Nanobody substitutions against a Cronosvirus DUF3168 domain-containing protein

The target is a DUF3168 domain-containing protein from Cronosvirus.

Target sequence: MYQVFLSAFRADRDIDTNTMLSCELATILVQQGYTPEVCIGFYPENGGQTVTFEQSYSVRVQTWDEVVKLAAMVGGAYQQECVLAVNVVARMAASYVYLDGKEEPQGYFRSRTDVPDGARSQWRGSWWVISEEA

Starting nanobody, numbered sequentially along the chain: QVQLQESGGGLVQAGGSLRLSCAASGSISIFNFMGWYRQAPGKQRELVAHSTARGVAIYADSVKGRFTISRDNAKNTVYLQMNSLKPEDTAVYYCNALNFLVGGDVDYYWGQGTQVTVSS

Every structure and binding outcome described here is computed, not measured.

Step 1 tests R54G+V102R+Y108Q. The binder's Arg54 rests against target Glu24, while Val102 grazes target Gln31 and Gln32, and Tyr108 grazes Ala72. Versus the starting design, the variant is probably an equally good binder. Arg102 settles against Gln32, but Gly54 hardly reaches Glu24 and Gln108 makes no lasting contact. Gains and losses may cancel, and the starting design remains the current lead.

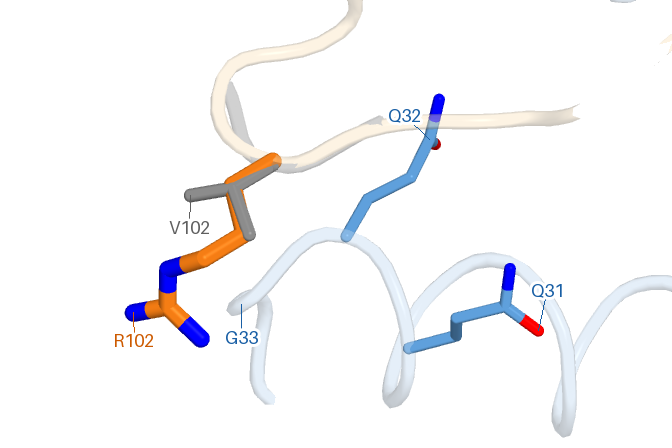
V102R beside target Gln31, Gln32 and Gly33, with the old side chain gray, the new one orange and target residues blue. Only one of the repeated predictions is pictured each time, with dashes for its possible hydrogen bonds; only those that persist from model to model count as bonds in the text.

Step 2 introduces F33H+H50Y+I58E. The binder's Phe33 lies against target Ala77 and Tyr78, His50 brushes Gly76 and Ala77, and Ile58 meets Arg13 and Leu21. This form is predicted to perform far worse than the current lead. No reliable complex emerges, possibly because polar groups replace two hydrophobic contacts.

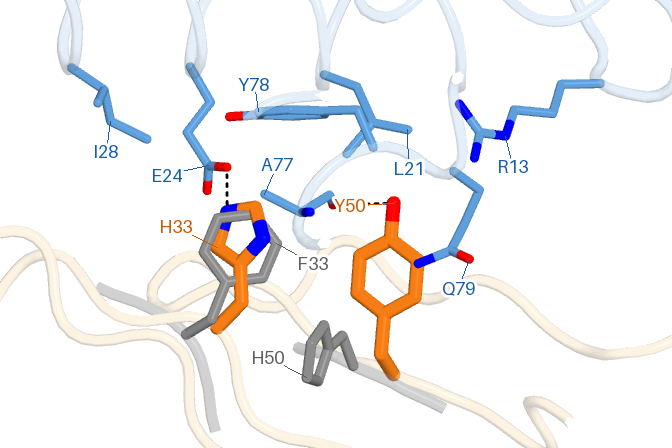
F33H and H50Y near target Glu24, Ile28, Ala77 and Tyr78.

Step 3 makes F100I+G103N+G104E in CDR3. Phe100 contacts target Ile28, Gln32, Met73 and Ala77, the Gly103 backbone hydrogen-bonds to target Gln32 and Tyr34, and Gly104 skims Gln32, Tyr34 and Lys69. With these substitutions, the binder is expected to bind less tightly. Its placement is uncertain, but losing the ring and two flexible glycines could disturb the loop's fit.

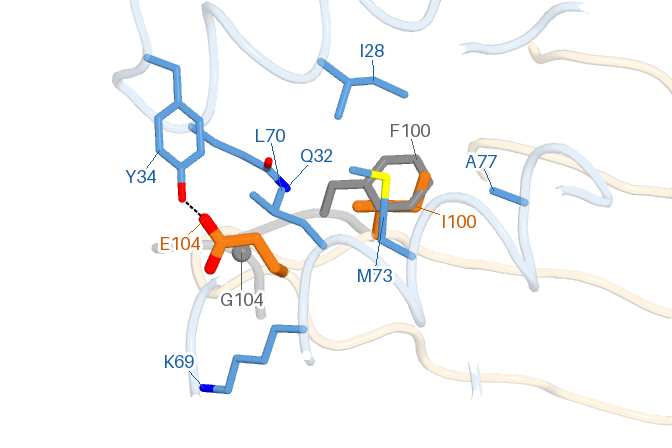
F100I and G104E near target Ile28, Gln32, Lys69 and Met73.

Step 4 applies V102Q+G103H+D105K. Beside the lightly engaged Val102 and the hydrogen-bonded Gly103, the binder's Asp105 forms a salt bridge with target Lys69. The result is a large predicted decline in binding. No dependable pose is found, and repulsion between the new lysine and Lys69 is one plausible cause.

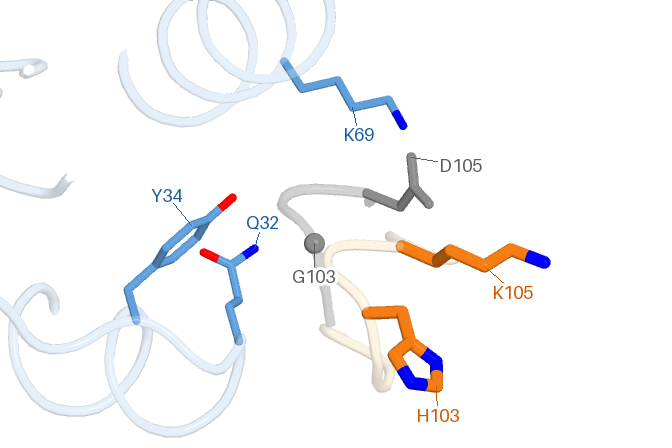
G103H and D105K laid onto the earlier pose, with target Gln32, Tyr34 and Lys69.

Step 5 combines I30P+V102R+V106S. The binder's Ile30 has no lasting target contact, Val102 grazes target Gln31 and Gln32, and Val106 rests on Met73. In terms of binding, these substitutions presumably make the binder superior, and the variant becomes the current lead. The pose shifts, Ser106 meets target Lys69, and Pro30 stays off the interface. Arg102 lies against target Gln32 and Tyr34, hydrogen-bonds to Gln32 and the Gly33 backbone, and forms a salt bridge with Glu66. This network may explain the gain, but the same arginine lacks it in step 1, so it seems to depend on the accompanying substitutions.

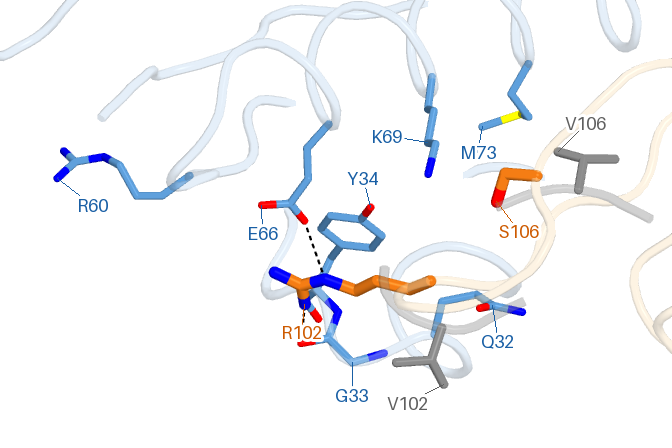
V102R and V106S with target Gln32, Gly33, Tyr34, Glu66 and Lys69.

Step 6 tests A53G+I58V+S106K. The binder's Ala53 brushes target Glu24, Ile58 contacts Arg13, Leu21 and Gln79, and Ser106 sits against Lys69. Versus the current lead, the variant is probably a much weaker binder. It cannot be placed reliably. Valine may be too short, and another lysine near target Lys69 may be repelled.

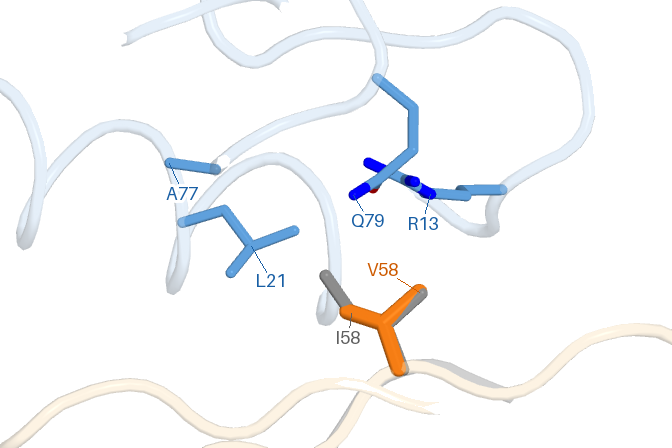
I58V laid onto the earlier pose, with target Arg13, Leu21 and Gln79.

Step 7 introduces F31I+T52V+S106T. The binder's Phe31 leans on target Gln31 and Gln32, Thr52 hydrogen-bonds to Glu24, and Ser106 meets Lys69. Against the target, this form is predicted to perform far worse than the current lead. No convincing complex results. Valine lacks the hydroxyl that bonds to Glu24, which may contribute.

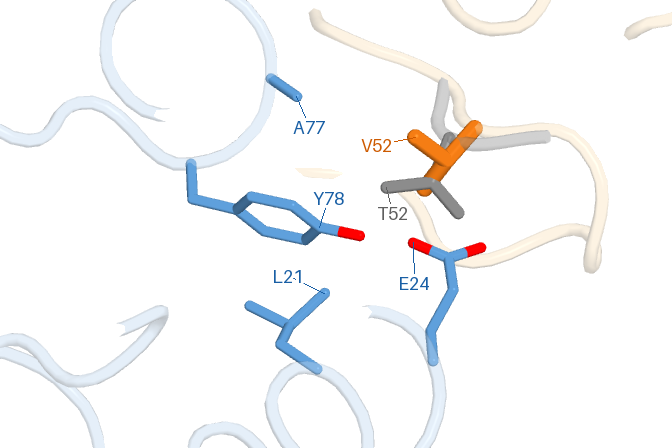
T52V laid onto the earlier pose, with target Leu21, Glu24 and Tyr78.

Step 8 makes L98T+F100H+L101V. The binder's Leu98 covers target Met73, Gly76 and Ala77. Phe100 contacts Ile28, Gln32, Leu70 and Met73, with a backbone hydrogen bond to Gln32, which Leu101 only grazes. With these substitutions, the binder is expected to bind much less tightly. The pose is unresolved, but threonine and histidine probably suit this largely nonpolar surface poorly.

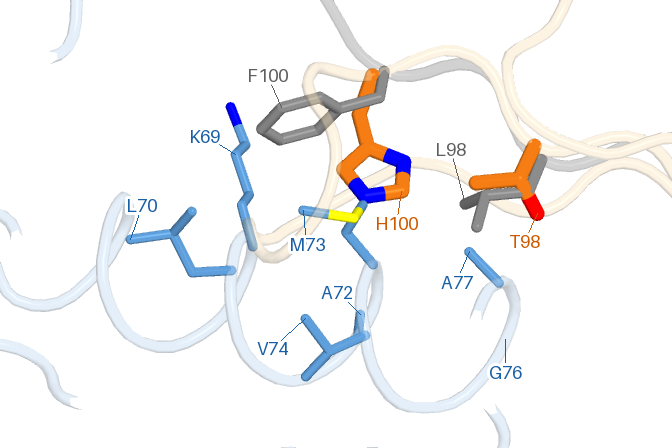
F100H and L98T laid onto the earlier pose, with target Leu70, Met73, Gly76 and Ala77.

Step 9 applies T52K+I58Q+Y108H. The binder's Thr52 bonds to target Glu24, and Ile58 contacts Arg13, Leu21 and Gln79. Tyr108 lies on target Ala72 and Gly76 and hydrogen-bonds to their backbone. What follows is a steep predicted decline in binding, with no trustworthy pose. Lysine complements Glu24 in charge but may be too long, and glutamine gives up a hydrophobic contact.

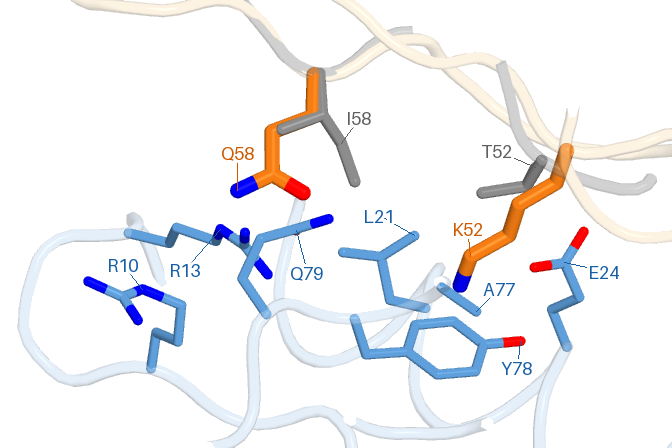
I58Q and T52K laid onto the earlier pose, with target Arg13, Leu21 and Glu24.

Step 10 combines L98V+L101Y+S106Q. The binder's Leu98 covers target Met73, Gly76 and Ala77, Leu101 skims Gln32, and Ser106 meets Lys69. These substitutions presumably make the binder far inferior to the current lead. Without a reliable pose the cause is unclear, though valine may underfill its site while the larger residues crowd the loop.

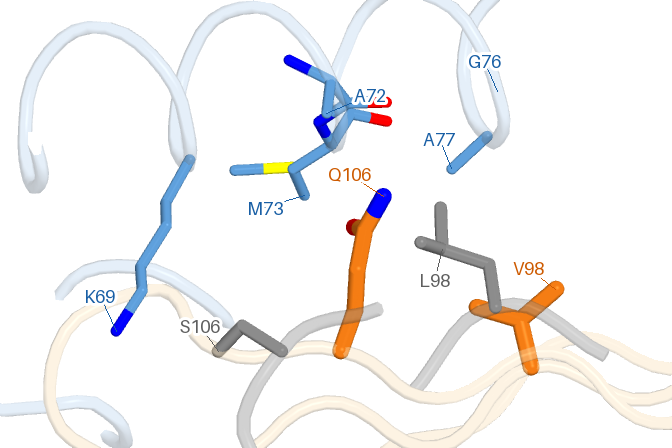
L98V and S106Q near target Lys69, Met73, Gly76 and Ala77.

Step 11 tests L98I+G104Q+Y108F. The binder's Leu98 covers target Met73, Gly76 and Ala77, Gly104 grazes Lys69, and Tyr108 rests on and hydrogen-bonds to Ala72 and Gly76. The variant is probably the stronger binder, and it becomes the current lead. Ile98 retains Gly76 and Ala77, while Phe108 stays on Ala72 and Gly76, so the tyrosine hydroxyl appears dispensable. The Gln104 backbone hydrogen-bonds to target Lys69, which the binder's Phe100 now also contacts. A better-seated CDR3 may account for the gain, though no substitution is isolated.

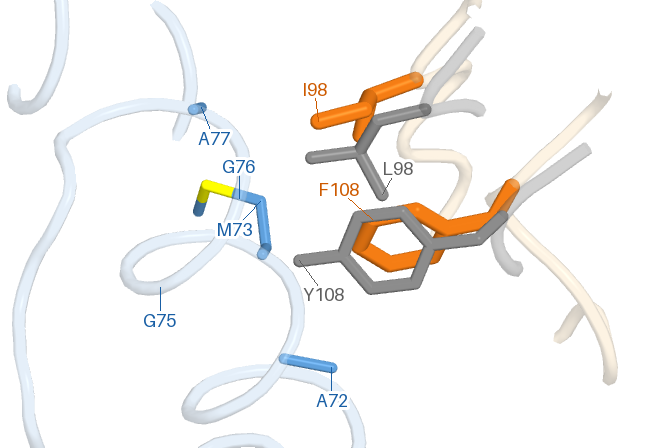
Y108F and L98I with target Ala72, Met73, Gly76 and Ala77.

Step 12 introduces R54L+Q104G+F108E. The binder's Arg54 brushes target Glu24 and Thr27, Gln104 bonds to Lys69 through its backbone, and Phe108 lies on Ala72 and Gly76. This form is predicted to perform far worse than the current lead. Leu54 engages Glu24, but the Gly104 backbone bonds to target Gln32 instead of Lys69, and Glu108 holds no stable contact. The binder's Phe100 also leaves Gln32 and Tyr34. Losing the ring at 108 and rearranging the loop probably outweigh the added contacts.

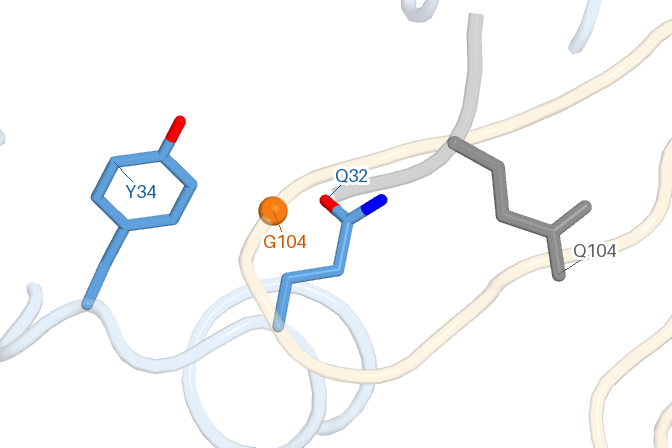
Q104G with target Gln32 and Tyr34, the old binder laid onto the new pose.

Step 13 makes F33Y+H50L+I98R. The binder's Phe33 contacts target Glu24, Ile28, Ala77 and Tyr78. His50 hydrogen-bonds to the target Gly76 backbone and touches Ala77, and Ile98 covers both. With these substitutions, the binder is expected to bind far less tightly. No credible pose is found. Leucine cannot make the histidine's bond, and arginine brings bulk and charge to a nonpolar patch, either of which could matter.

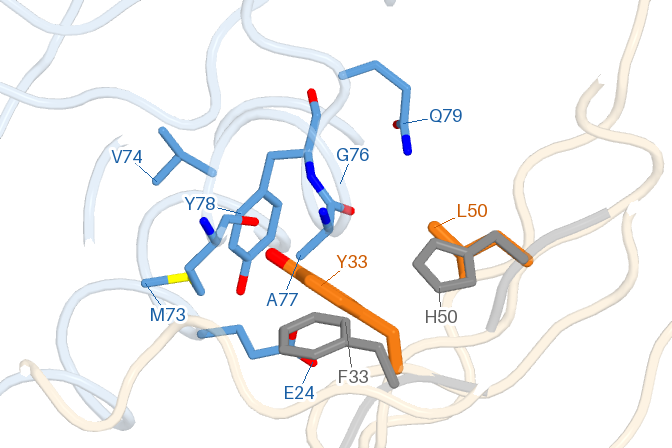
F33Y and H50L laid onto the earlier pose, with target Glu24, Gly76, Ala77 and Tyr78.

Step 14 applies F33Y+V56T+R102K. The binder's Phe33 sits among target Glu24, Ile28, Ala77 and Tyr78, Val56 touches Leu21, and Arg102 engages Gln32, Gly33, Tyr34 and Glu66. The outcome is a predicted decline in binding. Tyr33 adds a hydrogen bond to Tyr78 and Thr56 keeps Leu21, but Lys102 loses the Gly33 bond and the Glu66 salt bridge. Positive charge alone seems unable to replace arginine's longer, forked side chain.

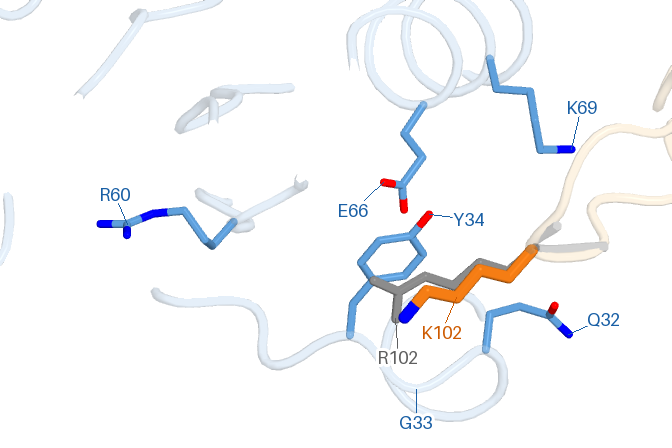
R102K with target Gln32, Gly33, Tyr34 and Glu66.

Step 15 combines H50K+F100M+L101N. The binder's His50 bonds to target Gly76 and touches Ala77, Phe100 spans Gln32, Tyr34, Lys69, Leu70 and Met73, and the Leu101 backbone bonds to Lys69. These substitutions presumably make the binder markedly inferior to the current lead. Lys50 keeps Gly76 but loses Ala77, and Met100 packs only against Ile28 and Met73, with a backbone bond to Gln32. Neither Asn101 nor the binder's Gln104 now bonds to Lys69, suggesting that the loop loses its seating.

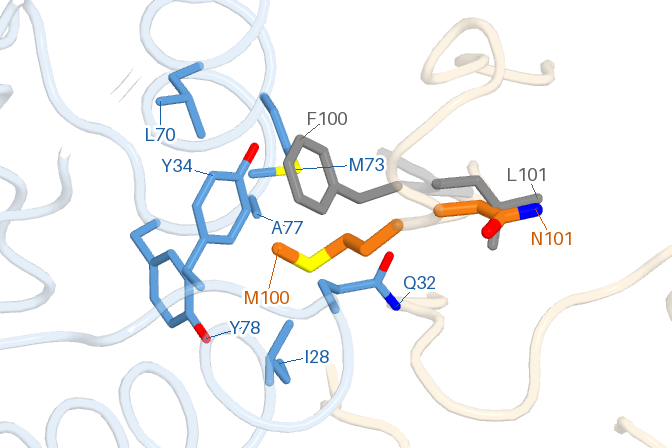
F100M and L101N with target Ile28, Gln32, Tyr34 and Met73.

Step 16 tests T52S+I98D+L101S. The binder's Thr52 hydrogen-bonds to target Glu24, Ile98 covers Gly76 and Ala77, and the Leu101 backbone bonds to Lys69. Versus the current lead, the variant is probably much the weaker binder. Both serines preserve these hydrogen bonds, whereas Asp98 scarcely reaches the target. A carboxylate replacing hydrophobic cover is the likeliest cause.

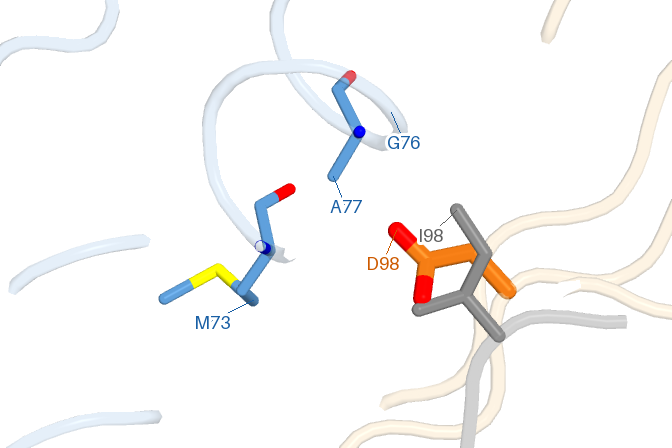
I98D beside target Met73, Gly76 and Ala77.

Step 17 introduces F33V+R102Y+D107E. The binder's Phe33 contacts target Glu24, Ile28, Ala77 and Tyr78, Arg102 holds its network with Gln32, Gly33, Tyr34 and Glu66, and Asp107 forms a salt bridge with Lys69. This form is predicted to perform far worse than the current lead, and its position is undetermined. Valine probably cannot fill the ring's space, and tyrosine cannot form the Glu66 salt bridge.

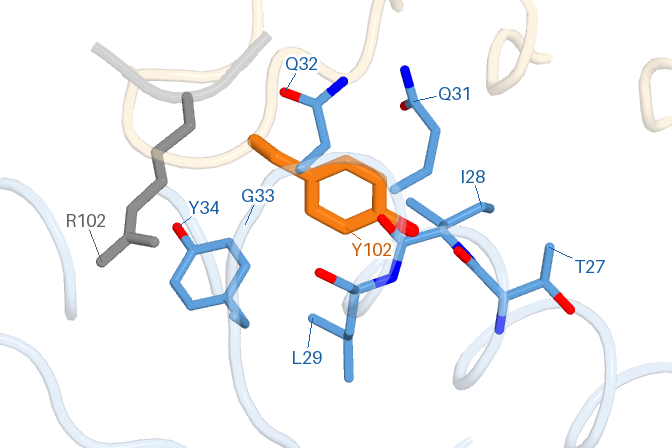
R102Y laid onto the earlier pose, with target Gln31, Gln32, Gly33 and Tyr34.

Step 18 makes T52S+R54G+N99L. The binder's Thr52 touches and hydrogen-bonds to target Glu24, Arg54 brushes Glu24 and Thr27, and Asn99 has no lasting contact. With these substitutions, the binder is expected to bind more tightly, and the variant becomes the current lead. Ser52 keeps the hydrogen bond, Gly54 grazes Glu24, and Leu99 stays off the target. Elsewhere, the binder's Asn32 gains target Ile28, and Phe33 and Ile58 gain Leu21, while Phe31 loses contacts. The substituted residues' own contacts do not explain the gain, which may reflect resettling of the loops.

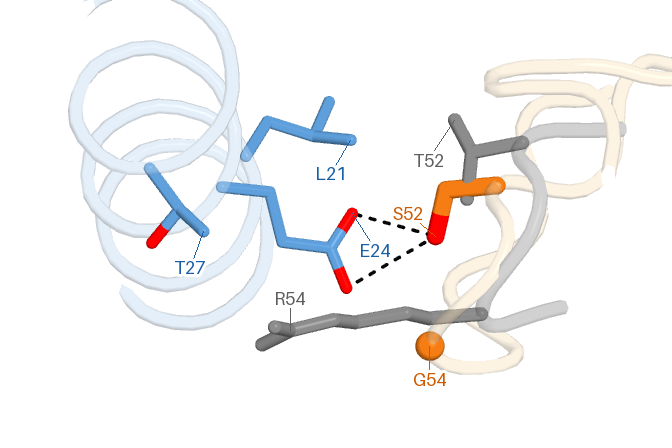
T52S and R54G with target Leu21, Glu24 and Thr27.

The best design overall comes from step 18 and carries I30P+T52S+R54G+L98I+N99L+V102R+G104Q+V106S+Y108F. It is predicted to bind far better than the starting nanobody, with a confidently modelled interface.

Final sequence: QVQLQESGGGLVQAGGSLRLSCAASGSISPFNFMGWYRQAPGKQRELVAHSSAGGVAIYADSVKGRFTISRDNAKNTVYLQMNSLKPEDTAVYYCNAILFLRGQDSDFYWGQGTQVTVSS

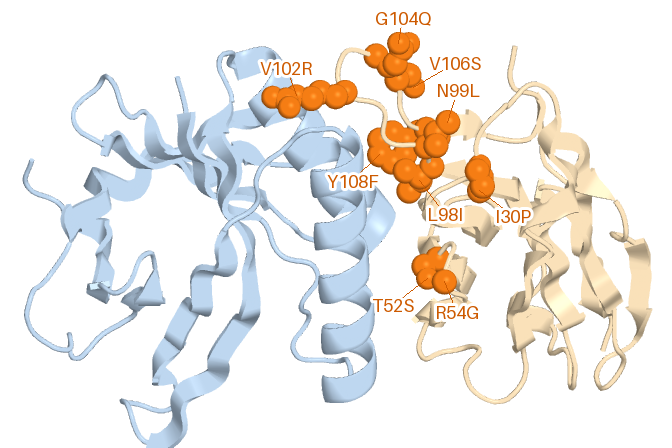
The final complex, with the target pale blue, the binder pale orange and side chains that differ from the start as orange spheres.

The predictions favor hydrophobic cover of the target's helices. This means phenylalanine at binder position 100 among target Ile28, Leu70 and Met73, at 33 against Leu21, Ala77 and Tyr78, and at 108 on Ala72 and Gly76. Isoleucine suits position 98 over Gly76 and Ala77, and 58 against Arg13 and Leu21. Around this core, they favor a small hydroxyl side chain at 52 for target Glu24 and arginine at 102 for Gly33 and Glu66. Target Lys69 is met by the binder's Asp107 and the backbone at 101 and 104.

Since substitutions are only tested in groups, the cautions are inferences. The predictions disfavor polar or charged residues at binder positions 58 and 98, loss of the rings at 33, 100 and 108, lysines near target Lys69, and replacement of the binder's Gly103, Arg102 or Ser106.